The target is a putative acetyltransferase from Alphaproteobacteria.

Target sequence: MTFRQARATDHARLFDIWHAAVVATHHFLSEADLAEIAGVVKDQYLPNADFSVFADASDRPLGFMGCTDNNIDALFIDPAAHGQGIGKQFIAKMKELFDTVTVQVNEQQPQAHAFYKACGFVDVRRDPLDDAGRPFPIIHMAWRKAS

Starting binder: SGEPRRLIRQFFRVLGEHEPRMRTPRDLRRFVRELARVNPGFAHFVRTERFQRRMRIVVRDFRRTGDPDRFRRLVRRVAVQEFRRMLFSMLFFQ

Here is the predicted structure of the unmutated complex.
């Protein structure tokens, strides 16, 4: 299993990972809303952002992470590959590259918050609004290398 | 809902109007002001700590290089990256 840069030929598989993860966790979305979101992800996000991929021995992606410098923008693991520590390996890669790593999690998603806490992230601040000004509170978390 | 479609349409319309003429930090400020004017979500977005920090890095790069074509490309890249991240976070609780 290896880390590598995403290629254009991966985008369909990365979309499938994203879609499986979202379907498993976002039952409140209508089919029309999900289709619109999926269109944005497929057409705007995946082709125009850099991703790290974690691939199996057959070079098949099992998860991907989008970053901007030391900030984790997105981390998605194929639900079928859960329980293999893939998420922690992405975090370990970031800790290798940076003295500080940051992430933002929705307060209403305690599983994601618990994951980053288990990886040594701590809460830095809480915003009552998300980046678009919606009333969905965001916990800003950081990990810092010990001095 | 139509909110993501409206944000996409508005963002790329304003970007398309401003990016071809983007040469200096004054042009960036005009772009940011227009985004903030057309939608309350953008008014919030452009004032986030992250957006402000990333655009300050682009401005600092311009002050060092004096290269307006590089400045235009970096503004577009950062603006599009940050907009897509904002849309993605709006669509998912993570």
């Amino acid at each position: 299993m290896t880390f590598r840069q995403a290629r254009a030929t991966d985008h369909a598989r990365l979309f499938d990972i994203w879609h499986a993860a979202v379907v498993a966790t976002h039952h409140f979305l209508s089919e029309a809303d999900l289709a619109e979101i999926a269109g944005v992800v497929k057409d705007q996000y995946l082709p125009n952002a850099d991703f790290s991929v974690f691939a199996d021995a057959s070079d098949r992606p099992l998860g991907f992470m989008g970053c901007t410098d030391n900030n984790i923008d997105a981390l998605f693991i194929d639900p079928a590959a859960h329980g293999q520590g893939i998420g922690k390996q992405f975090i370990a890669k970031m800790k290798e590259l940076f003295d500080t790593v940051t992430v933002q999690v929705n307060e209403q998603q305690p599983q994601a918050h618990a994951f980053y806490k288990a990886c040594g992230f701590v809460d830095v601040r809480r915003d009552p609004l998300d980046d678009a000004g919606r009333p969905f509170p965001i916990i800003h978390m950081a990990w810092r290398k010990a001095s | 809902s139509g909110e993501p479609r409206r944000l996409i349409r508005q963002f790329f319309r304003v970007l398309g109007e401003h990016e071809p003429r983007m040469r200096t930090p004054r042009d960036l400020r005009r772009f940011v002001r227009e985004l903030a004017r057309v939608n309350p979500g953008f008014a919030h977005f452009v004032r986030t700590e992250r957006f402000q920090r990333r655009m300050r890095i682009v401005v600092r790069d311009f002050r060092r290089t004096g290269d307006p074509d590089r400045f235009r490309r970096l503004v577009r890249r950062v603006a599009v990256q940050e907009f897509r991240r904002m849309l993605f976070s709006m669509l998912f609780f993570q």

All structures and binding effects described here are predicted by computer, and none has been measured.

## Candidate 1: F93N

Q: What does F93N do in the binder's C-terminal loop?

A: Predicted affinity holds steady, so the starting binder remains the running best. F93 rests against target F28, N106 and Q109, with a backbone hydrogen bond to H26. Asparagine keeps only target N106, but forms a hydrogen bond with it that may offset the losses.

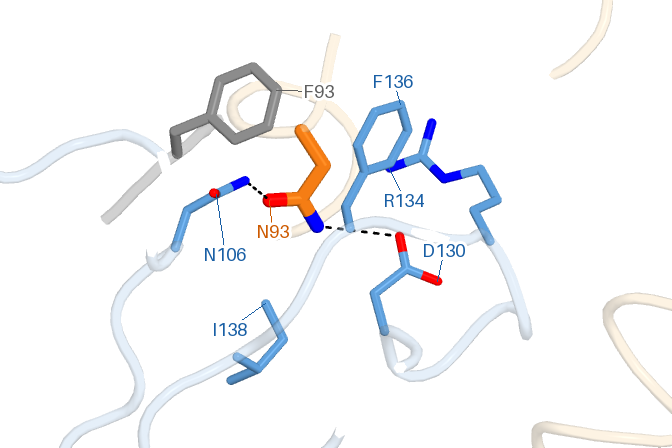
F93N with the old binder overlaid on the new pose: old side chain gray, new one orange, and target residues, including N106 and R134, blue. Only one of the repeated predictions is pictured each time, with dashes for its possible hydrogen bonds; some don't hold up in repeat predictions, and the text doesn't count them.

## Candidate 2: S89Q

Q: How does S89Q, in the binder's fifth helix, fare?

A: Predicted affinity rises, and the edit joins the running best. Glutamine preserves serine's backbone hydrogen bond to target R134 and also reaches D131, packing against it and hydrogen-bonding to its backbone. The longer polar side chain probably spans a gap that serine cannot.

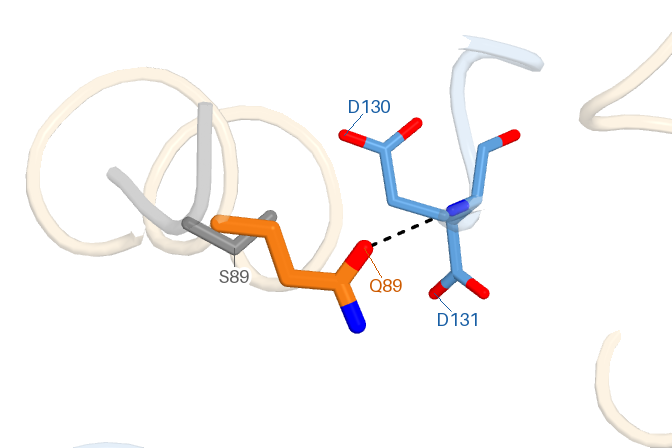
S89Q beside target D130 and D131.

## Candidate 3: H44V

Q: What follows from H44V in the third helix?

A: The modelled interaction gets weaker, and histidine stays. It lies along target loop residues L129, D131, A132 and G133 and hydrogen-bonds to the backbone of D130. Valine touches only G133, suggesting that this loop needs a larger side chain with a polar group.

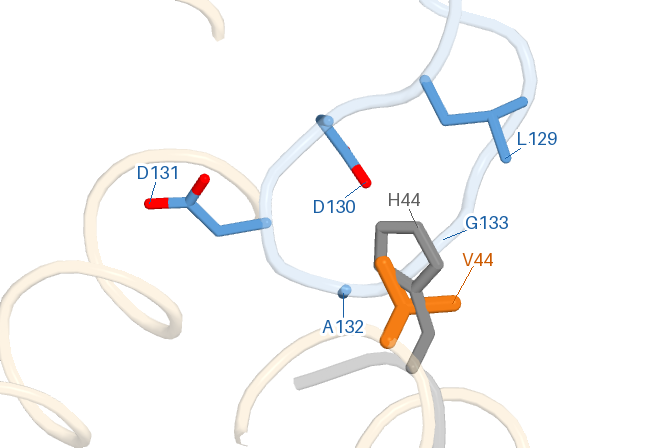
H44V and the target loop from L129 to G133.

## Candidate 4: F93H

Q: Does a polar ring, F93H, make a difference?

A: Predicted affinity barely moves, and the edit is set aside. In the running best, F93 touches target N106 and hydrogen-bonds to it through the binder's backbone. Histidine also touches and bonds to N106, apparently an even trade.

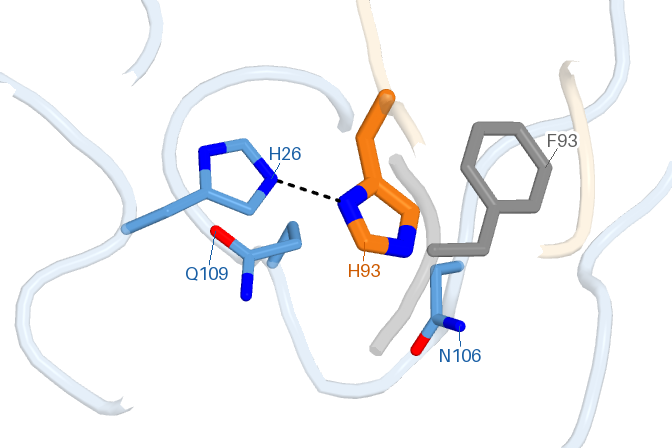
F93H, overlaid near target H26, N106 and Q109.

## Candidate 5: F92A

Q: What happens when F92A trims the neighboring loop residue?

A: The modelled interaction is about as strong as before, so the running best stands. Alanine gives up packing with target W18 and F76 and a backbone hydrogen bond to H26, which it now simply touches. Binder F93 moves from target N106 to W18 and F76, so one ring may be covering for the other.

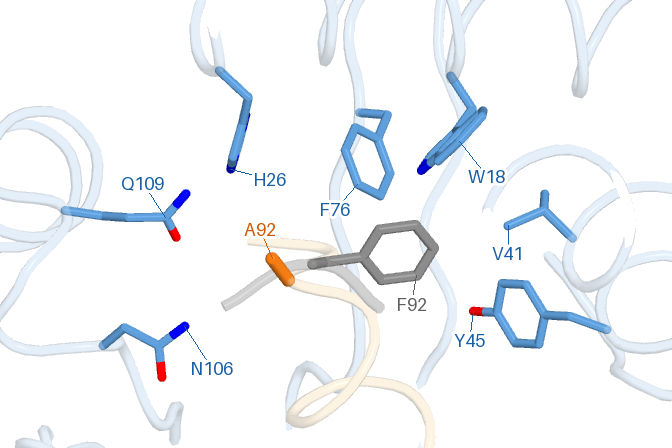
F92A with target W18, H26 and F76.

## Candidate 6: Q94S

Q: How does the binder's last residue respond to Q94S?

A: Predicted affinity stays level, and glutamine is retained. It only grazes target F28, L29, I37, N106 and R134, so there seems little to lose. Serine settles against target F136 without evident benefit.

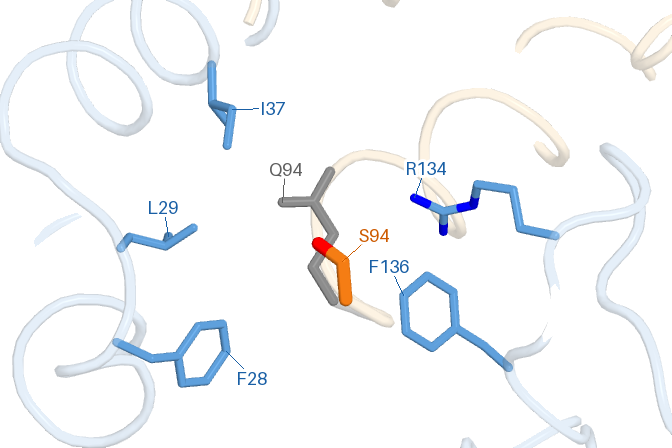
Q94S near target F28, R134 and F136.

## Candidate 7: Q94I

Q: And a hydrophobic residue there, Q94I?

A: There is no real change in predicted affinity, or in the running best. Glutamine's faint contacts shrink to a light touch on target N106, so isoleucine appears to find nowhere to bury itself.

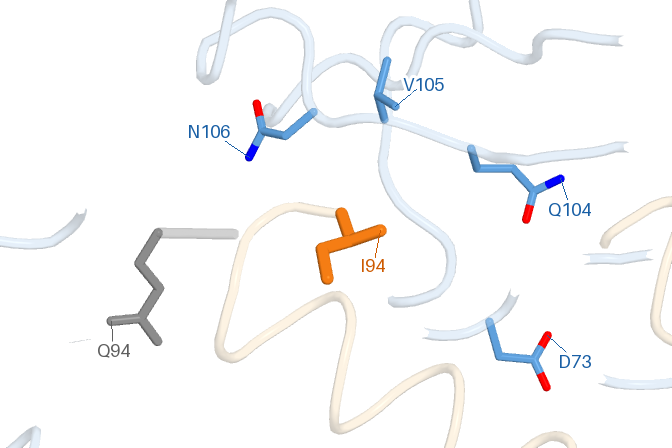
Q94I, overlaid near target Q104, V105 and N106.

## Candidate 8: G2Y

Q: What does G2Y do in the N-terminal loop?

A: The modelled interaction keeps roughly the same strength, and glycine stays. Both residues merely brush target E36, so the added ring seems to go unused.

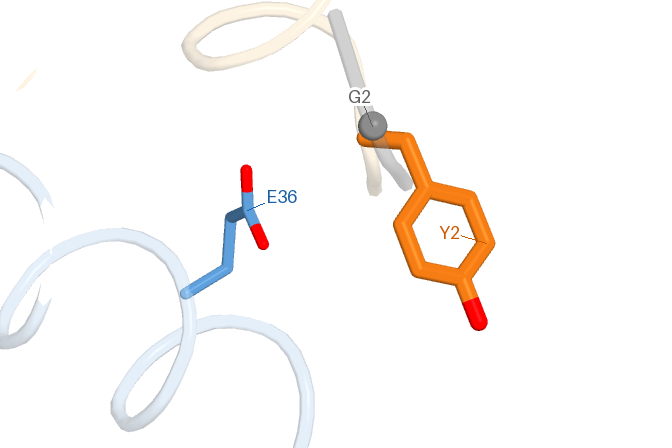
G2Y beside target E36.

## Candidate 9: F93K

Q: How does a positive charge, F93K, fare in the tail?

A: Predicted affinity is about the same, and the edit is dropped. Lysine loses the backbone hydrogen bond to target N106 but lies against N106, F136 and I138. Its long hydrocarbon stem may compensate through packing.

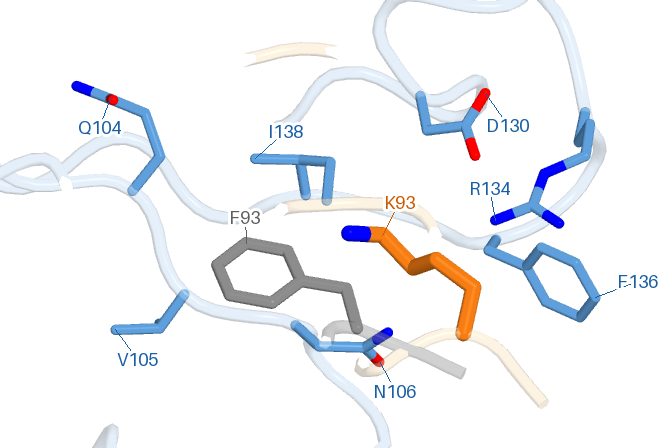
F93K with target N106, F136 and I138.

## Candidate 10: F92G

Q: What if F92G removes a side chain altogether?

A: Predicted affinity increases sharply, making this the running best. F92 sits against target W18 and F76 with a backbone hydrogen bond to H26, whereas glycine only skims H26 and Q109. The binder shifts, and its R5 gains packing with target A32 and D33 and a salt bridge to D33.

Alanine also removes the ring but brings no gain, so lost bulk alone is an unlikely explanation. Glycine's backbone freedom may permit the new arrangement.

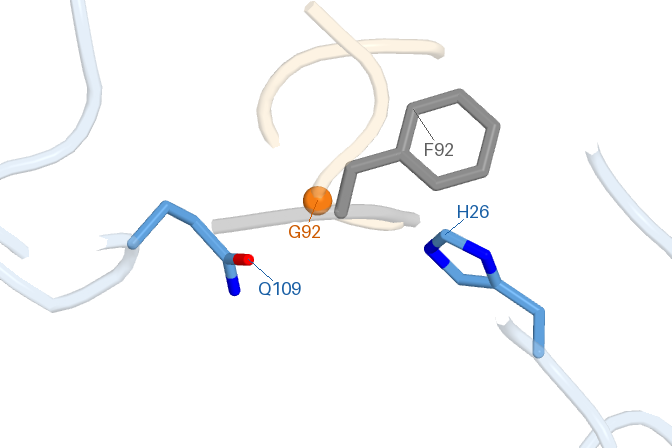
F92G, overlaid near target H26 and Q109.

## Candidate 11: G41D

Q: What comes of adding an acid to the third helix with G41D?

A: Predicted affinity is essentially unchanged, so the edit is left behind. Glycine hardly reaches target D131 and A132, while aspartate meets A132 and forms a salt bridge with R134. The cost of shedding water from those charges may cancel the gain.

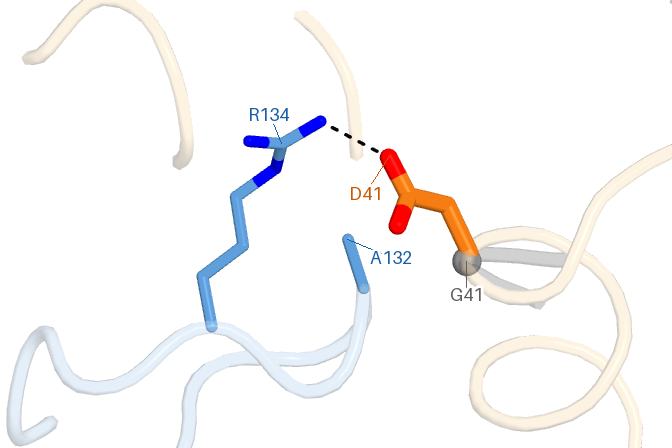
G41D beside target A132 and R134.

## Candidate 12: F93N

Q: How does F93N behave with glycine now next door?

A: This time predicted affinity falls, and phenylalanine is kept. In the running best, F93 nestles among target W18, V22, H26, L29 and F76, of which asparagine retains only F76. An edit tolerated earlier is now costly, probably because the ring has come to fill a largely hydrophobic pocket.

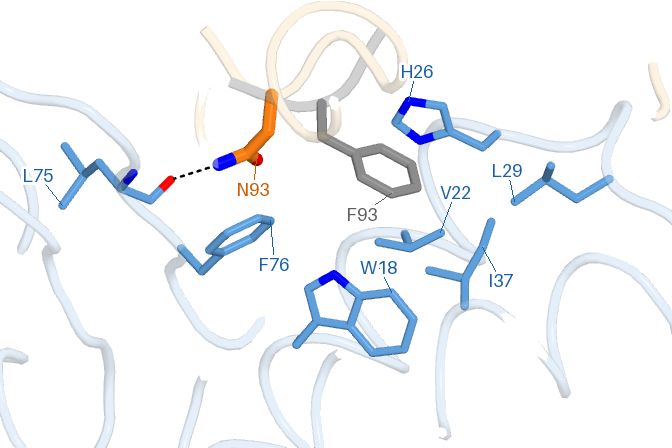
F93N among target W18, V22, H26, L29 and F76.

## Candidate 13: R9I

Q: What is the effect of R9I in the first helix?

A: Predicted affinity decreases, so arginine stays. Its salt bridge to target E36 disappears, and isoleucine makes no lasting contact. Binder R5 also loses its hold on target A32 and D33, suggesting that R9 helps seat the helix on this acidic patch.

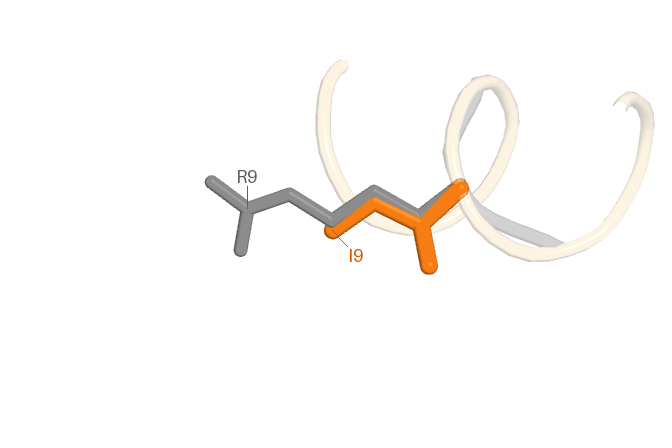
R9I in overlay, with no target residue near enough to draw.

## Candidate 14: M86V

Q: Where does M86V, in the fifth helix, lead?

A: The modelled interaction gets stronger, and the edit is carried forward. Methionine presses against target D131 and A132, while valine touches them only lightly, so the local contacts do not explain the gain. The smaller residue may let the binder resettle: its P4 now meets target D33 and I37, and its L87 meets I37, although some contacts near the tail are lost.

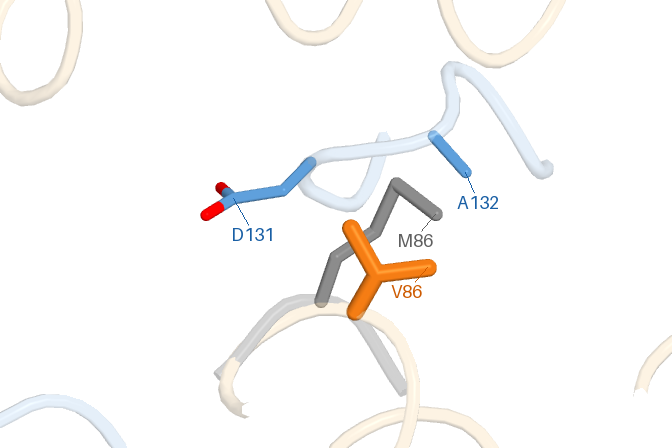
M86V beside target D131 and A132.

## Candidate 15: R9F

Q: How about an aromatic ring in the first helix, R9F?

A: Predicted affinity falls steeply, and the running best is unchanged. Here both residues only graze target E36, so direct contacts do not account for the size of the drop. Among other rearrangements, binder P4 loses target D33 and I37. As with isoleucine, removing the positive charge may unsettle this helix.

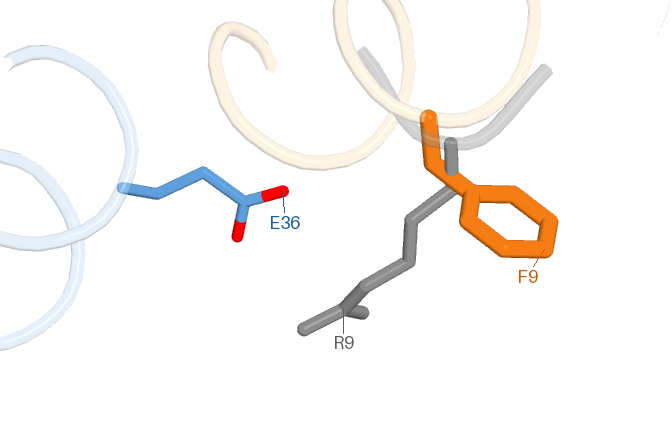
R9F near target E36.

## Candidate 16: R84F

Q: What does the same swap do in the fifth helix, as R84F?

A: Predicted affinity rises, and the running best takes the edit. Arginine lies against target Y45 and D73 and hydrogen-bonds to the D73 backbone. Phenylalanine instead fits against V40, V41, Q44 and Y45 on a target helix, where the valines and tyrosine plausibly suit a nonpolar ring better.

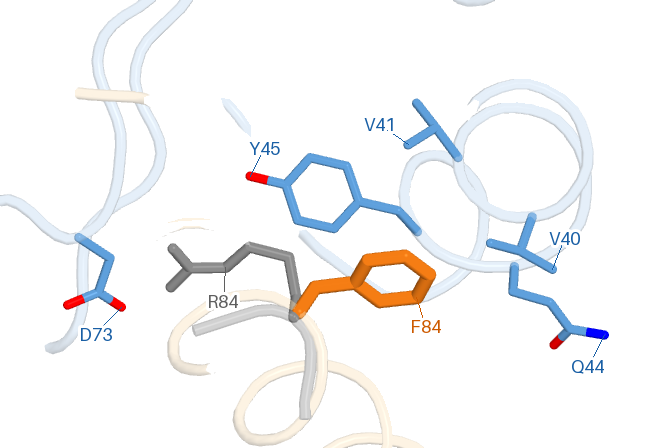
R84F with target V40, V41, Q44, Y45 and D73.

## Candidate 17: Q94G

Q: Does Q94G matter at the C-terminus?

A: The modelled interaction is neither clearly stronger nor weaker, and glutamine remains. Glycine loses contact with target A112 but keeps the backbone-to-backbone hydrogen bond with L75, which needs no side chain.

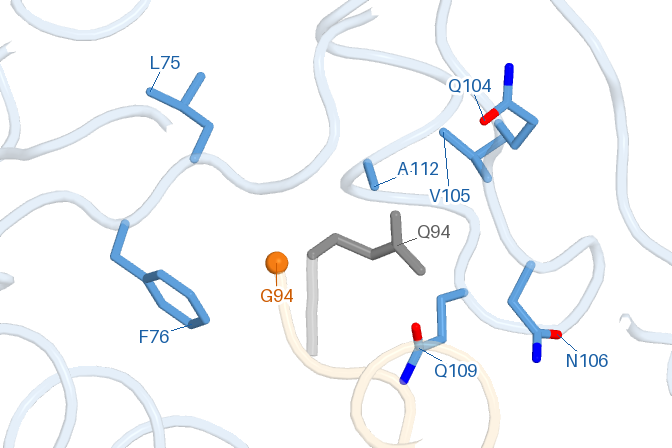
Q94G near target L75 and A112.

## What the target wants

The overall best is candidate 16, which combines M86V, R84F, S89Q and F92G and has far higher predicted affinity than the starting binder.

Final binder: SGEPRRLIRQFFRVLGEHEPRMRTPRDLRRFVRELARVNPGFAHFVRTERFQRRMRIVVRDFRRTGDPDRFRRLVRRVAVQEFFRVLFQMLGFQ

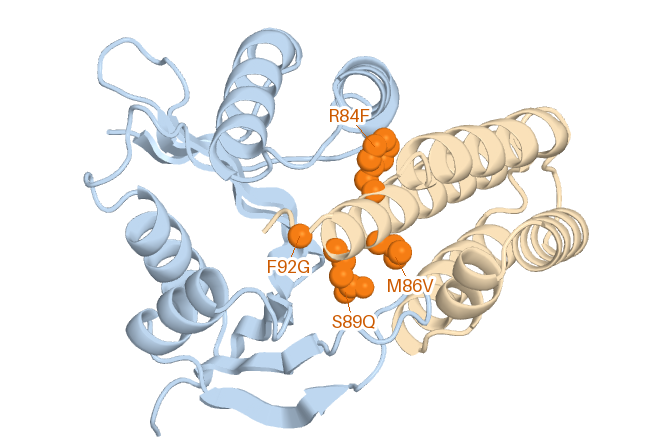
The final complex, with the target pale blue, the binder pale orange and side chains that differ from the start as orange spheres.

The predictions favor aromatic rings on the target's hydrophobic surfaces: binder F84 against target V40, V41 and Y45, and binder F93 in the pocket around W18 and F76. Binder F88, never edited, touches both patches. Glycine is preferred at binder position 92, and valine over methionine at 86.

Along the target loop around D131, the models favor polar side chains with reach, namely binder H44 and Q89. Facing target D33 and E36, they place the positive charges of binder R5 and R9.

The predictions argue against hydrophobic replacements at binder position 9, valine at 44, and asparagine at 93 once the ring occupies its pocket. The edits tried at binder positions 2, 41 and 94 make little predicted difference.